Side-chain swaps in an antibody against an Fe-S cluster protector protein

The target, an Fe-S cluster protector protein from Nitrospirales: MAMELCSKCGKPGEPVEEPLYMGKIEPLIKANVCLPCWTEWTNMRVMVINELRLNLGDPSGREQLKQQMWTFLNLPKDE

The starting antibody Fv: VH: QVQLVQSGGGVVQPRRSLRLSCAASGFTFSNNVMHWVRQAPGKGLEWVAVIGQDGSSKYYADSVKGRFTVSRDNSKNTLYLQMNSLRAEDTSVYYCARAENILGEGYRINRVLDTWGQGTLVTVSS VL: QPVLTQPPSASGSPGQRVTISCSGSSSNIGSRFVNWYQQLPGTAPKLLIYSNNKRPSGVPDRFSGSKSGTSASLAISGLQSEDEAVYYCAAWDGSDDGYMVFGGGTKLTVL

The predicted pose of the binder on its target:
Amino acid sequence: MAMELCSKCGKPGEPVEEPLYMGKIEPLIKANVCLPCWTEWTNMRVMVINELRLNLGDPSGREQLKQQMWTFLNLPKDE
Amino acid sequence: QVQLVQSGGGVVQPRRSLRLSCAASGFTFSNNVMHWVRQAPGKGLEWVAVIGQDGSSKYYADSVKGRFTVSRDNSKNTLYLQMNSLRAEDTSVYYCARAENILGEGYRINRVLDTWGQGTLVTVSS
Amino acid sequence: QPVLTQPPSASGSPGQRVTISCSGSSSNIGSRFVNWYQQLPGTAPKLLIYSNNKRPSGVPDRFSGSKSGTSASLAISGLQSEDEAVYYCAAWDGSDDGYMVFGGGTKLTVL
Repeated sequence: MAMELCSKCGKPGEPVEEPLYMGKIEPLIKANVCLPCWTEWTNMRVMVINELRLNLGDPSGREQLKQQMWTFLNLPKDE
Repeated sequence: QVQLVQSGGGVVQPRRSLRLSCAASGFTFSNNVMHWVRQAPGKGLEWVAVIGQDGSSKYYADSVKGRFTVSRDNSKNTLYLQMNSLRAEDTSVYYCARAENILGEGYRINRVLDTWGQGTLVTVSS
Repeated sequence: QPVLTQPPSASGSPGQRVTISCSGSSSNIGSRFVNWYQQLPGTAPKLLIYSNNKRPSGVPDRFSGSKSGTSASLAISGLQSEDEAVYYCAAWDGSDDGYMVFGGGTKLTVL
């Protein structure tokens, strides 16, 4: 039932079961991010948007938020 | 150039304390999980500790749990290992190492230690 | 005892092929990726093979890795004198808290 290894905490954990509507990266998140760590990101996300004054209607704001998520969840870098 | 430079080793009596340092340069230190690995003279590698990106997640091998504390100061790009209640069996070369998560097959992640410090000898003897 | 089991030594002549085995369990090699580290005399380990069979930039293609079941193997073809080193396999162990485990190391001698 538990995933083998969470990218952020490094432990087996419960996967995220609900749809995330994250497009191409959703399979990566579901395979590698446990529910508790995903929840931490969703809480941090609000602070990131406010602190960096991100405009999510703008592609650059969305890309910046994705980069913050990538680093926070310790997701693998592109080759 | 990615580099880890270690300091703080030496000879110390049993039950005493010692703190090791590992200074990072050439990368954004706060983006990487860091590890400590040790090697007793003439022996193999033994994992010791890991610390998360912001320093909040820490895990230890059973052999050092309760005696060693890993920490980091991201403003100084420095990783630390506080070693208390030292024993003769803690005598080792201690390495710090940078971890990276690598995408593997099937969306699975592998963690590697891609950069190692030069090592610091700690000798515990009476 | 190390969690992953390697032969303590291996040897070969220049130009030959040598293999180094690594035996683990379902909680590590059986369910995780295997990495290999090379430790030249008097130096820190360096990453040699990752994710079972992949080479970092700068590692010659005469080094190759494989995994089957709960075992892994490092192969070195075209053996050269500079390959004299200790080779360690490593994997994460998911049996508890998810920590890294190493093999005992194999000292390779080039004859």

The site spans loop residues E4, L5, S7 to K11, N74 and P76 to E79, and helical residues P27, L28, A31, N32 and T71. Antibody residues are marked heavy or light and numbered sequentially along each chain; unmarked residues are the target's. All structures and changes in binding are predictions, not measurements. The baseline is the best design so far.

Trial 1. Problem: In CDR-H2, heavy Q53 contacts N74 and hydrogen-bonds to the T71 backbone; in CDR-L1, light S31 grazes E4. What do heavy Q53->Y and light S31->H do? Solution: Predicted affinity decreases sharply. No reliable complex emerges, so either new ring could be responsible.

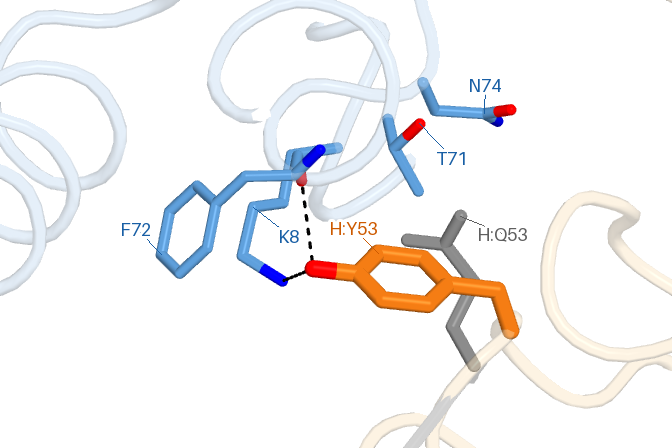
Heavy Q53->Y near T71 and N74, with the old side chain gray, the new one orange and target residues blue. Each close-up shows one of several predicted models, with close polar atoms joined by dashes; the discussion ignores those that don't recur across predictions.

Trial 2. Problem: In CDR-H3, heavy N101 hydrogen-bonds to the S7 and N74 backbones, and heavy L103 rests on P76. How do heavy N101->P and L103->V fare? Solution: They bring a large predicted loss. Placement becomes uncertain; proline lacks asparagine's hydrogen-bonding groups and may distort the loop.

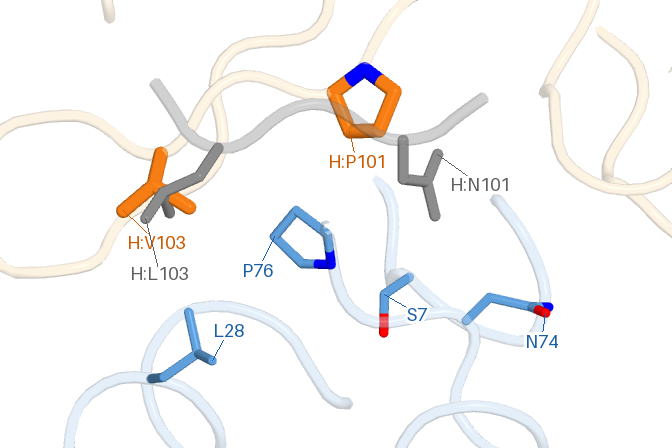
Heavy N101->P and L103->V near S7, N74 and P76.

Trial 3. Problem: Heavy R111 (CDR-H3) hydrogen-bonds to the S7 backbone, while light G98 (CDR-L3) has no steady contact. What follows heavy R111->S with light G98->A? Solution: The pair falls far behind in the prediction. With no dependable structure, the cause stays open.

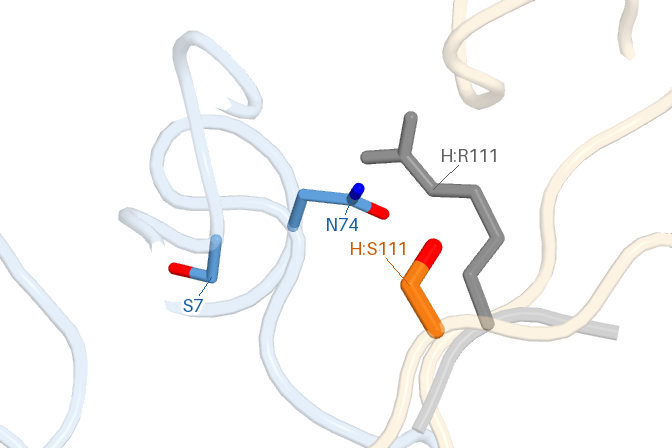
Heavy R111->S near S7 and N74.

Trial 4. Problem: In CDR-H3, heavy I102 brushes P76, and heavy I109 lies against P76 and N32, with a backbone hydrogen bond to the latter. What about heavy I102->S and I109->L? Solution: The design underperforms badly in silico. Its position is unresolved, though the isoleucines' branched shape may support the loop.

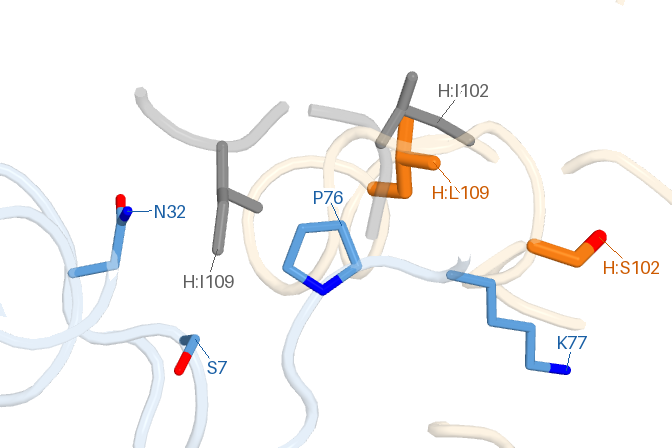
Heavy I102->S and I109->L, overlaid on the earlier pose, near N32 and P76.

Trial 5. Problem: Heavy R111 bonds to the S7 backbone, and light W92 (CDR-L3) sits against L5. What comes of heavy R111->I with light W92->R? Solution: Predicted affinity increases, and both swaps enter the baseline. Both new residues contact L5. Heavy N101 trades its S7 bond for a backbone bond with K77, and heavy S57 bonds to the C9 backbone. Isoleucine plausibly suits the hydrophobic L5, but neither swap is isolated.

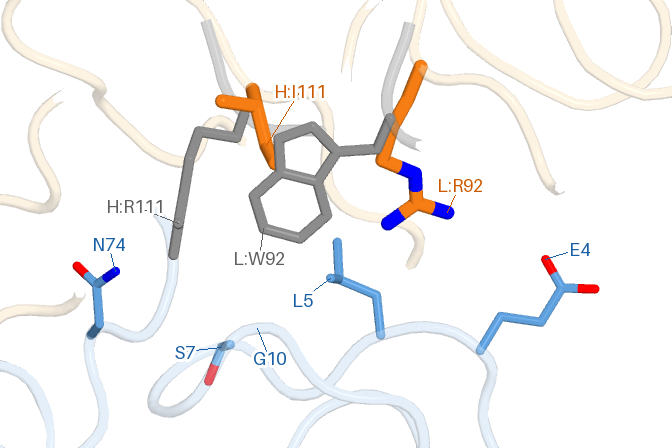
Heavy R111->I and light W92->R near L5 and S7.

Trial 6. Problem: Heavy Q53 now bonds to K8 as well as T71, and light Y99 (CDR-L3) makes no steady contact. What do heavy Q53->R and light Y99->V yield? Solution: The predicted loss is large. No trustworthy arrangement emerges; arginine might crowd the site or repel K8.

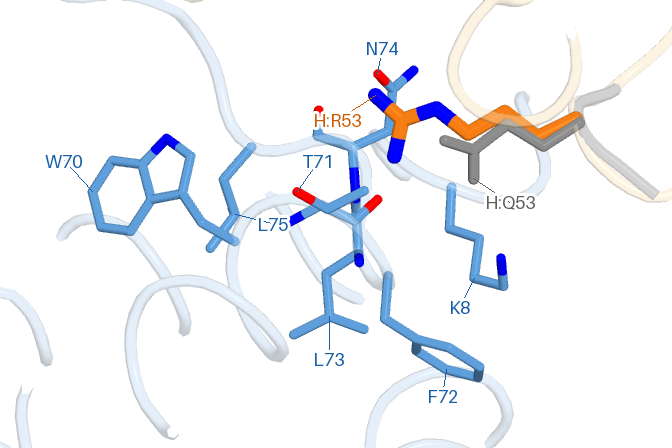
Heavy Q53->R, overlaid on the earlier pose, near K8, T71 and N74.

Trial 7. Problem: Heavy N31 (CDR-H1) touches T71, while heavy L103 contacts P76 and bonds backbone to backbone with K77. How do heavy N31->E and L103->F compare? Solution: They come out behind in the prediction. The glutamate forms a salt bridge with K77 and the ring reaches L28, but heavy E100 loses its own K77 bridge, and backbone bonds to K77 and C9 disappear. The new contacts apparently displace better ones.

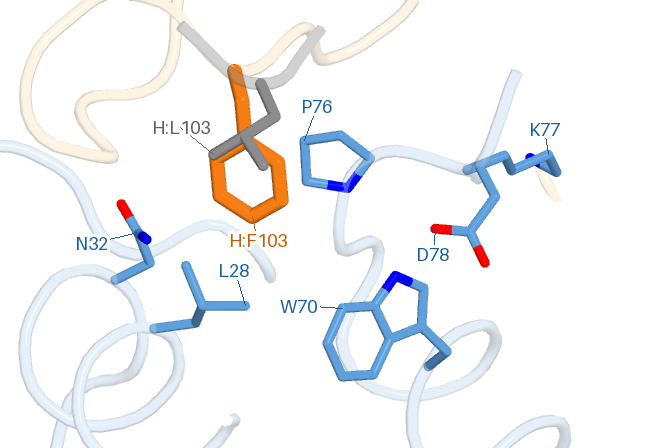
Heavy L103->F near L28, P76 and K77.

Trial 8. Problem: Heavy G52 (CDR-H2) has no lasting target contact. What does heavy G52->F do alone? Solution: It gives a predicted gain and joins the baseline. The ring lies across K8, C9 and G10, probably filling space that glycine leaves empty. Heavy Y59 gains a bond to the C9 backbone, and heavy Q53 exchanges its K8 and T71 bonds for one to N74.

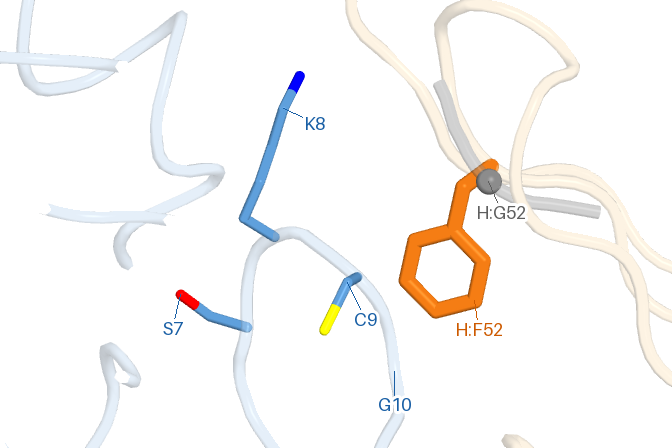
Heavy G52->F near K8, C9 and G10.

Trial 9. Problem: Neither heavy R108 (CDR-H3) nor light G94 (CDR-L3) steadily touches the target. What happens with heavy R108->K and light G94->W? Solution: Predicted affinity is essentially unchanged, and the baseline stays. The lysine remains out of contact and the tryptophan only skims E4, apparently adding little.

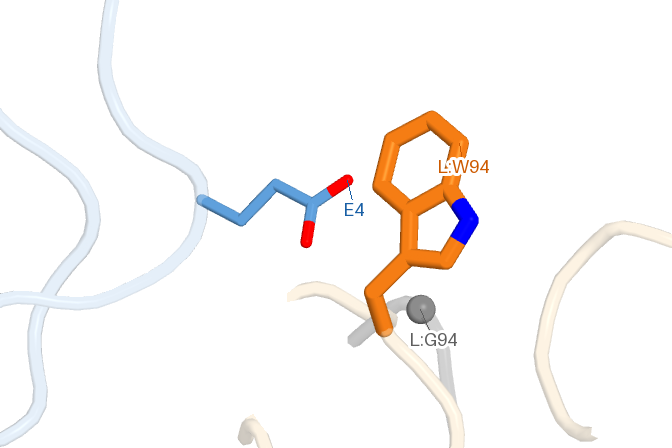
Light G94->W near E4.

Trial 10. Problem: Heavy Q53 hydrogen-bonds to N74, and light R92 contacts L5. Where do heavy Q53->R and light R92->M lead? Solution: Predicted affinity decreases steeply. Methionine keeps the L5 contact, but the new arginine engages T71 instead of N74, and backbone bonds to C9 and K77 are lost. Every replacement of heavy Q53 accompanies a large predicted loss, suggesting that glutamine fits best, although none is tested alone.

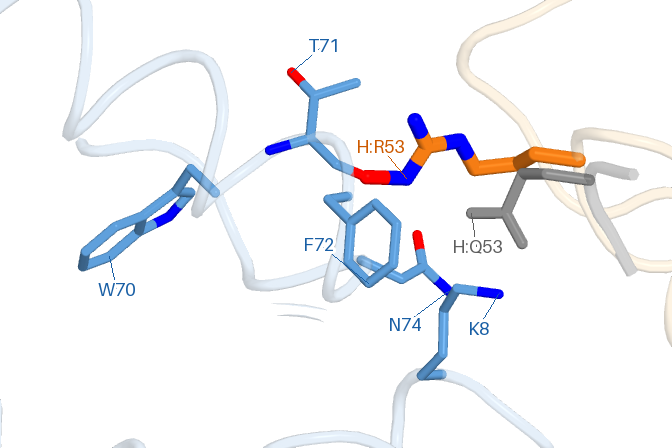
Heavy Q53->R near T71 and N74.

Trial 11. Problem: Heavy Y107 (CDR-H3) leans on P27 and L28, its backbone bonded to N32, while light R32 (CDR-L1) forms a salt bridge with E4. What results from heavy Y107->F and light R32->I? Solution: The pair underperforms in silico. Phenylalanine keeps tyrosine's contacts, but isoleucine loses E4, so the missing charge pair is a plausible cause.

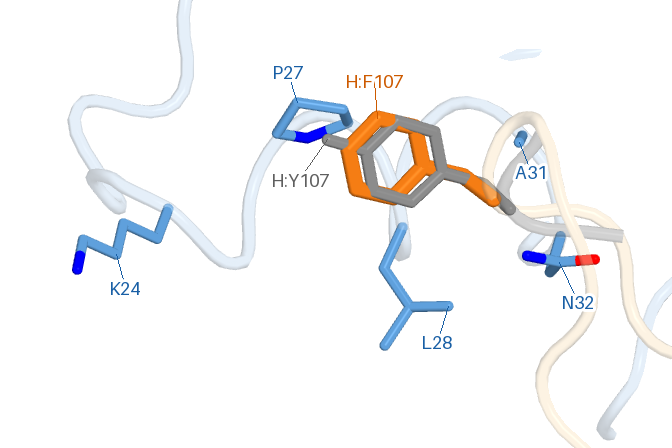
Heavy Y107->F near P27, L28 and N32.

Trial 12. Problem: Heavy R108 makes no steady contact, and light R92 touches L5. How do heavy R108->K and light R92->W perform? Solution: They come out ahead in the prediction and are both kept. The restored tryptophan covers E4 and L5, while the lysine just reaches N32. Heavy I109 adds contact with S7, and light R32 with L5. The broad ring is the likelier contributor, since the lysine also appears in the neutral trial 9.

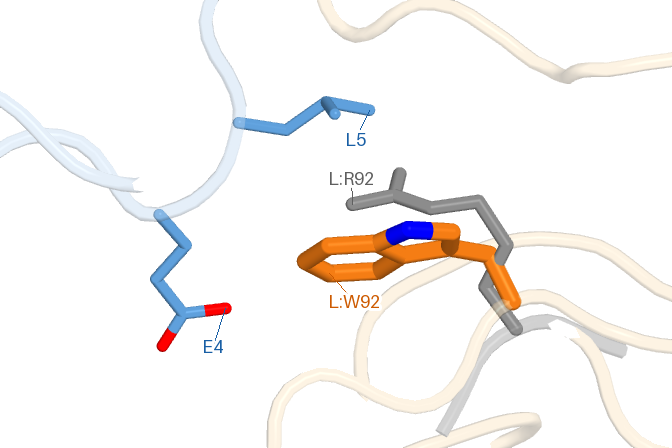
Light R92->W near E4 and L5.

Trial 13. Problem: Heavy D54 (CDR-H2) only brushes K8. What is the effect of heavy D54->S? Solution: This single swap causes a large predicted loss. Serine makes no steady contact, and heavy S57 leaves C9. These small changes hardly explain the drop; aspartate may attract K8 or hold the loop's shape.

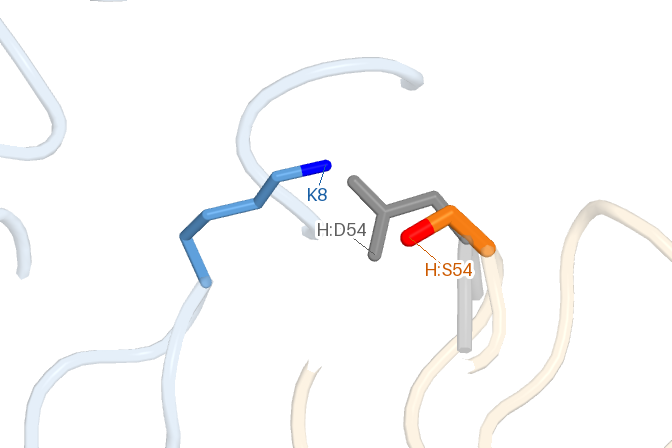
Heavy D54->S near K8.

Trial 14. Problem: Heavy Y107 meets P27, L28 and N32, and light D97 (CDR-L3) grazes G10 and P12. What do heavy Y107->F and light D97->G bring? Solution: Predicted affinity decreases. Phenylalanine preserves the contacts and glycine also skims K11, so the interface offers no clear explanation.

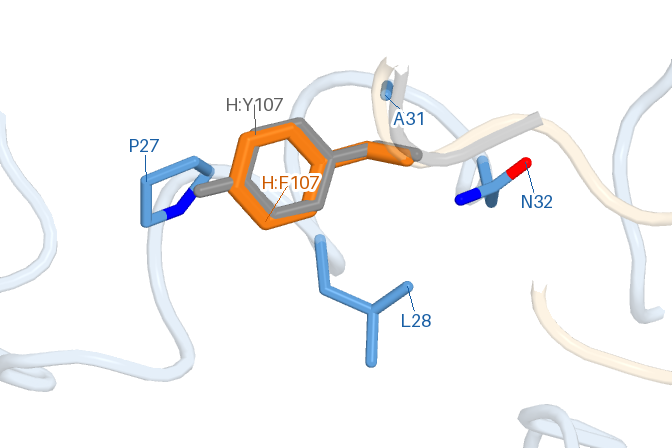
Heavy Y107->F near P27, L28, A31 and N32.

Trial 15. Problem: Heavy F52 covers K8 to G10, and heavy E100 (CDR-H3) forms a salt bridge with K77. What follows heavy F52->W with E100->D? Solution: The design lands far behind in the prediction. Tryptophan bonds to the S7 backbone but leaves K8. Aspartate, one carbon shorter than glutamate, loses K77, as does the heavy N101 backbone. Short reach is a likely factor, though the larger ring may contribute.

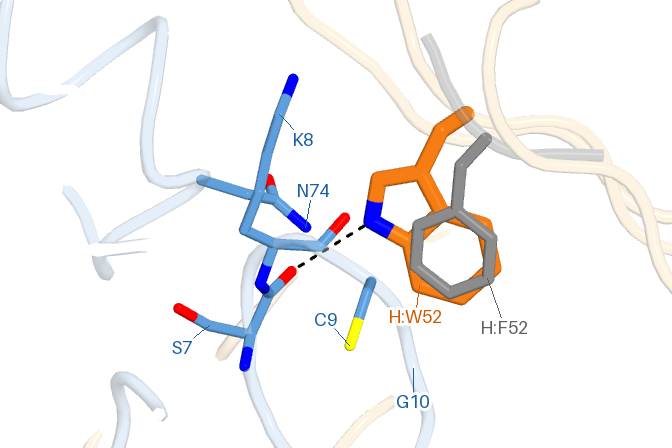
Heavy F52->W near S7, K8, C9 and G10.

Trial 16. Problem: Heavy S57 (CDR-H2) touches C9, and heavy Y107 rests on P27 and L28. How do heavy S57->D and Y107->L fare? Solution: The pair outperforms in silico and becomes the baseline. Aspartate keeps C9 and adds a salt bridge with K11. Leucine contacts P27 and A31, retaining the backbone bond to N32, and framework residue light Y50 gains a hydrogen bond to E79. Charge pairing and a better hydrophobic fit may both help.

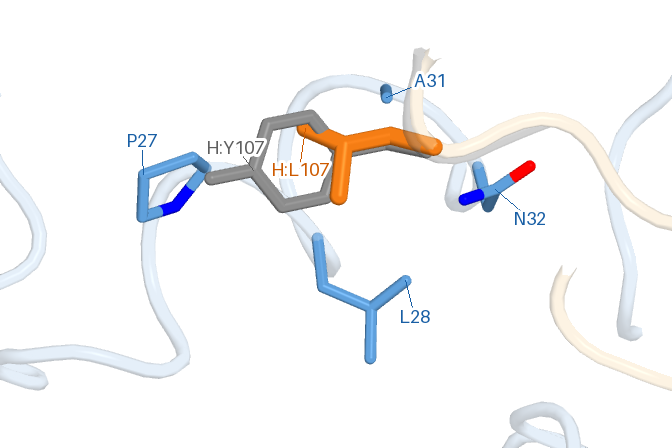
Heavy Y107->L near P27, L28 and A31.

Trial 17. Problem: Heavy L107 sits against P27 and A31, its backbone bonded to N32. What does heavy L107->G do? Solution: Predicted affinity decreases greatly. The complex is no longer placed reliably, probably because glycine removes hydrophobic contact and loosens the loop.

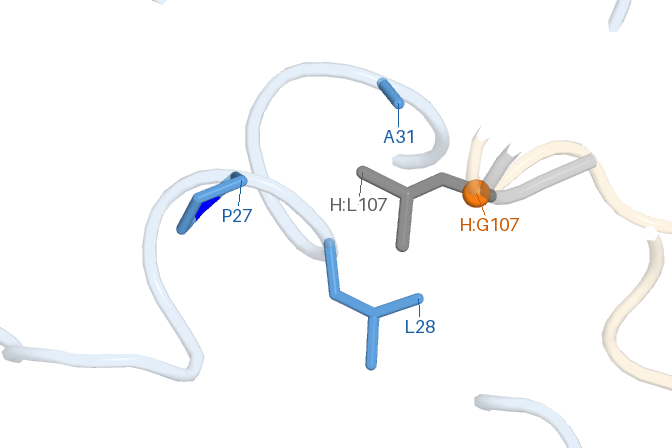
Heavy L107->G near P27, L28 and A31.

The best design, from trial 16, is far ahead of the start in predicted binding, with a confidently modelled interface. It carries heavy G52->F, S57->D, Y107->L, R108->K and R111->I, and its light chain matches the original.

Its sequence: VH: QVQLVQSGGGVVQPRRSLRLSCAASGFTFSNNVMHWVRQAPGKGLEWVAVIFQDGSDKYYADSVKGRFTVSRDNSKNTLYLQMNSLRAEDTSVYYCARAENILGEGLKINIVLDTWGQGTLVTVSS VL: QPVLTQPPSASGSPGQRVTISCSGSSSNIGSRFVNWYQQLPGTAPKLLIYSNNKRPSGVPDRFSGSKSGTSASLAISGLQSEDEAVYYCAAWDGSDDGYMVFGGGTKLTVL

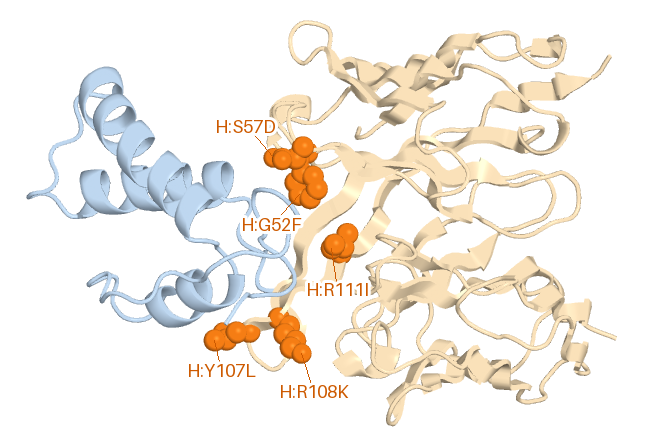
The final complex, with the target pale blue, the antibody pale orange and changed side chains as orange spheres.

The predictions favor hydrophobic cover at several places: heavy F52 over K8 to G10, heavy L107 on P27 and A31, heavy L103 and I109 around P76, and light W92 on L5. They favor opposite charges with enough reach, pairing heavy E100 with K77, heavy D57 with K11 and light R32 with E4, and they keep heavy D54 near K8. Heavy Q53 and N101 supply compact hydrogen-bonding groups around N74. The predictions disfavor glycine at heavy 107 and serine at heavy 54. On the weaker evidence of paired swaps, they also disfavor larger residues at heavy 53, a shorter acid at heavy 100, and changes that break the backbone bonds between CDR-H3 and K77.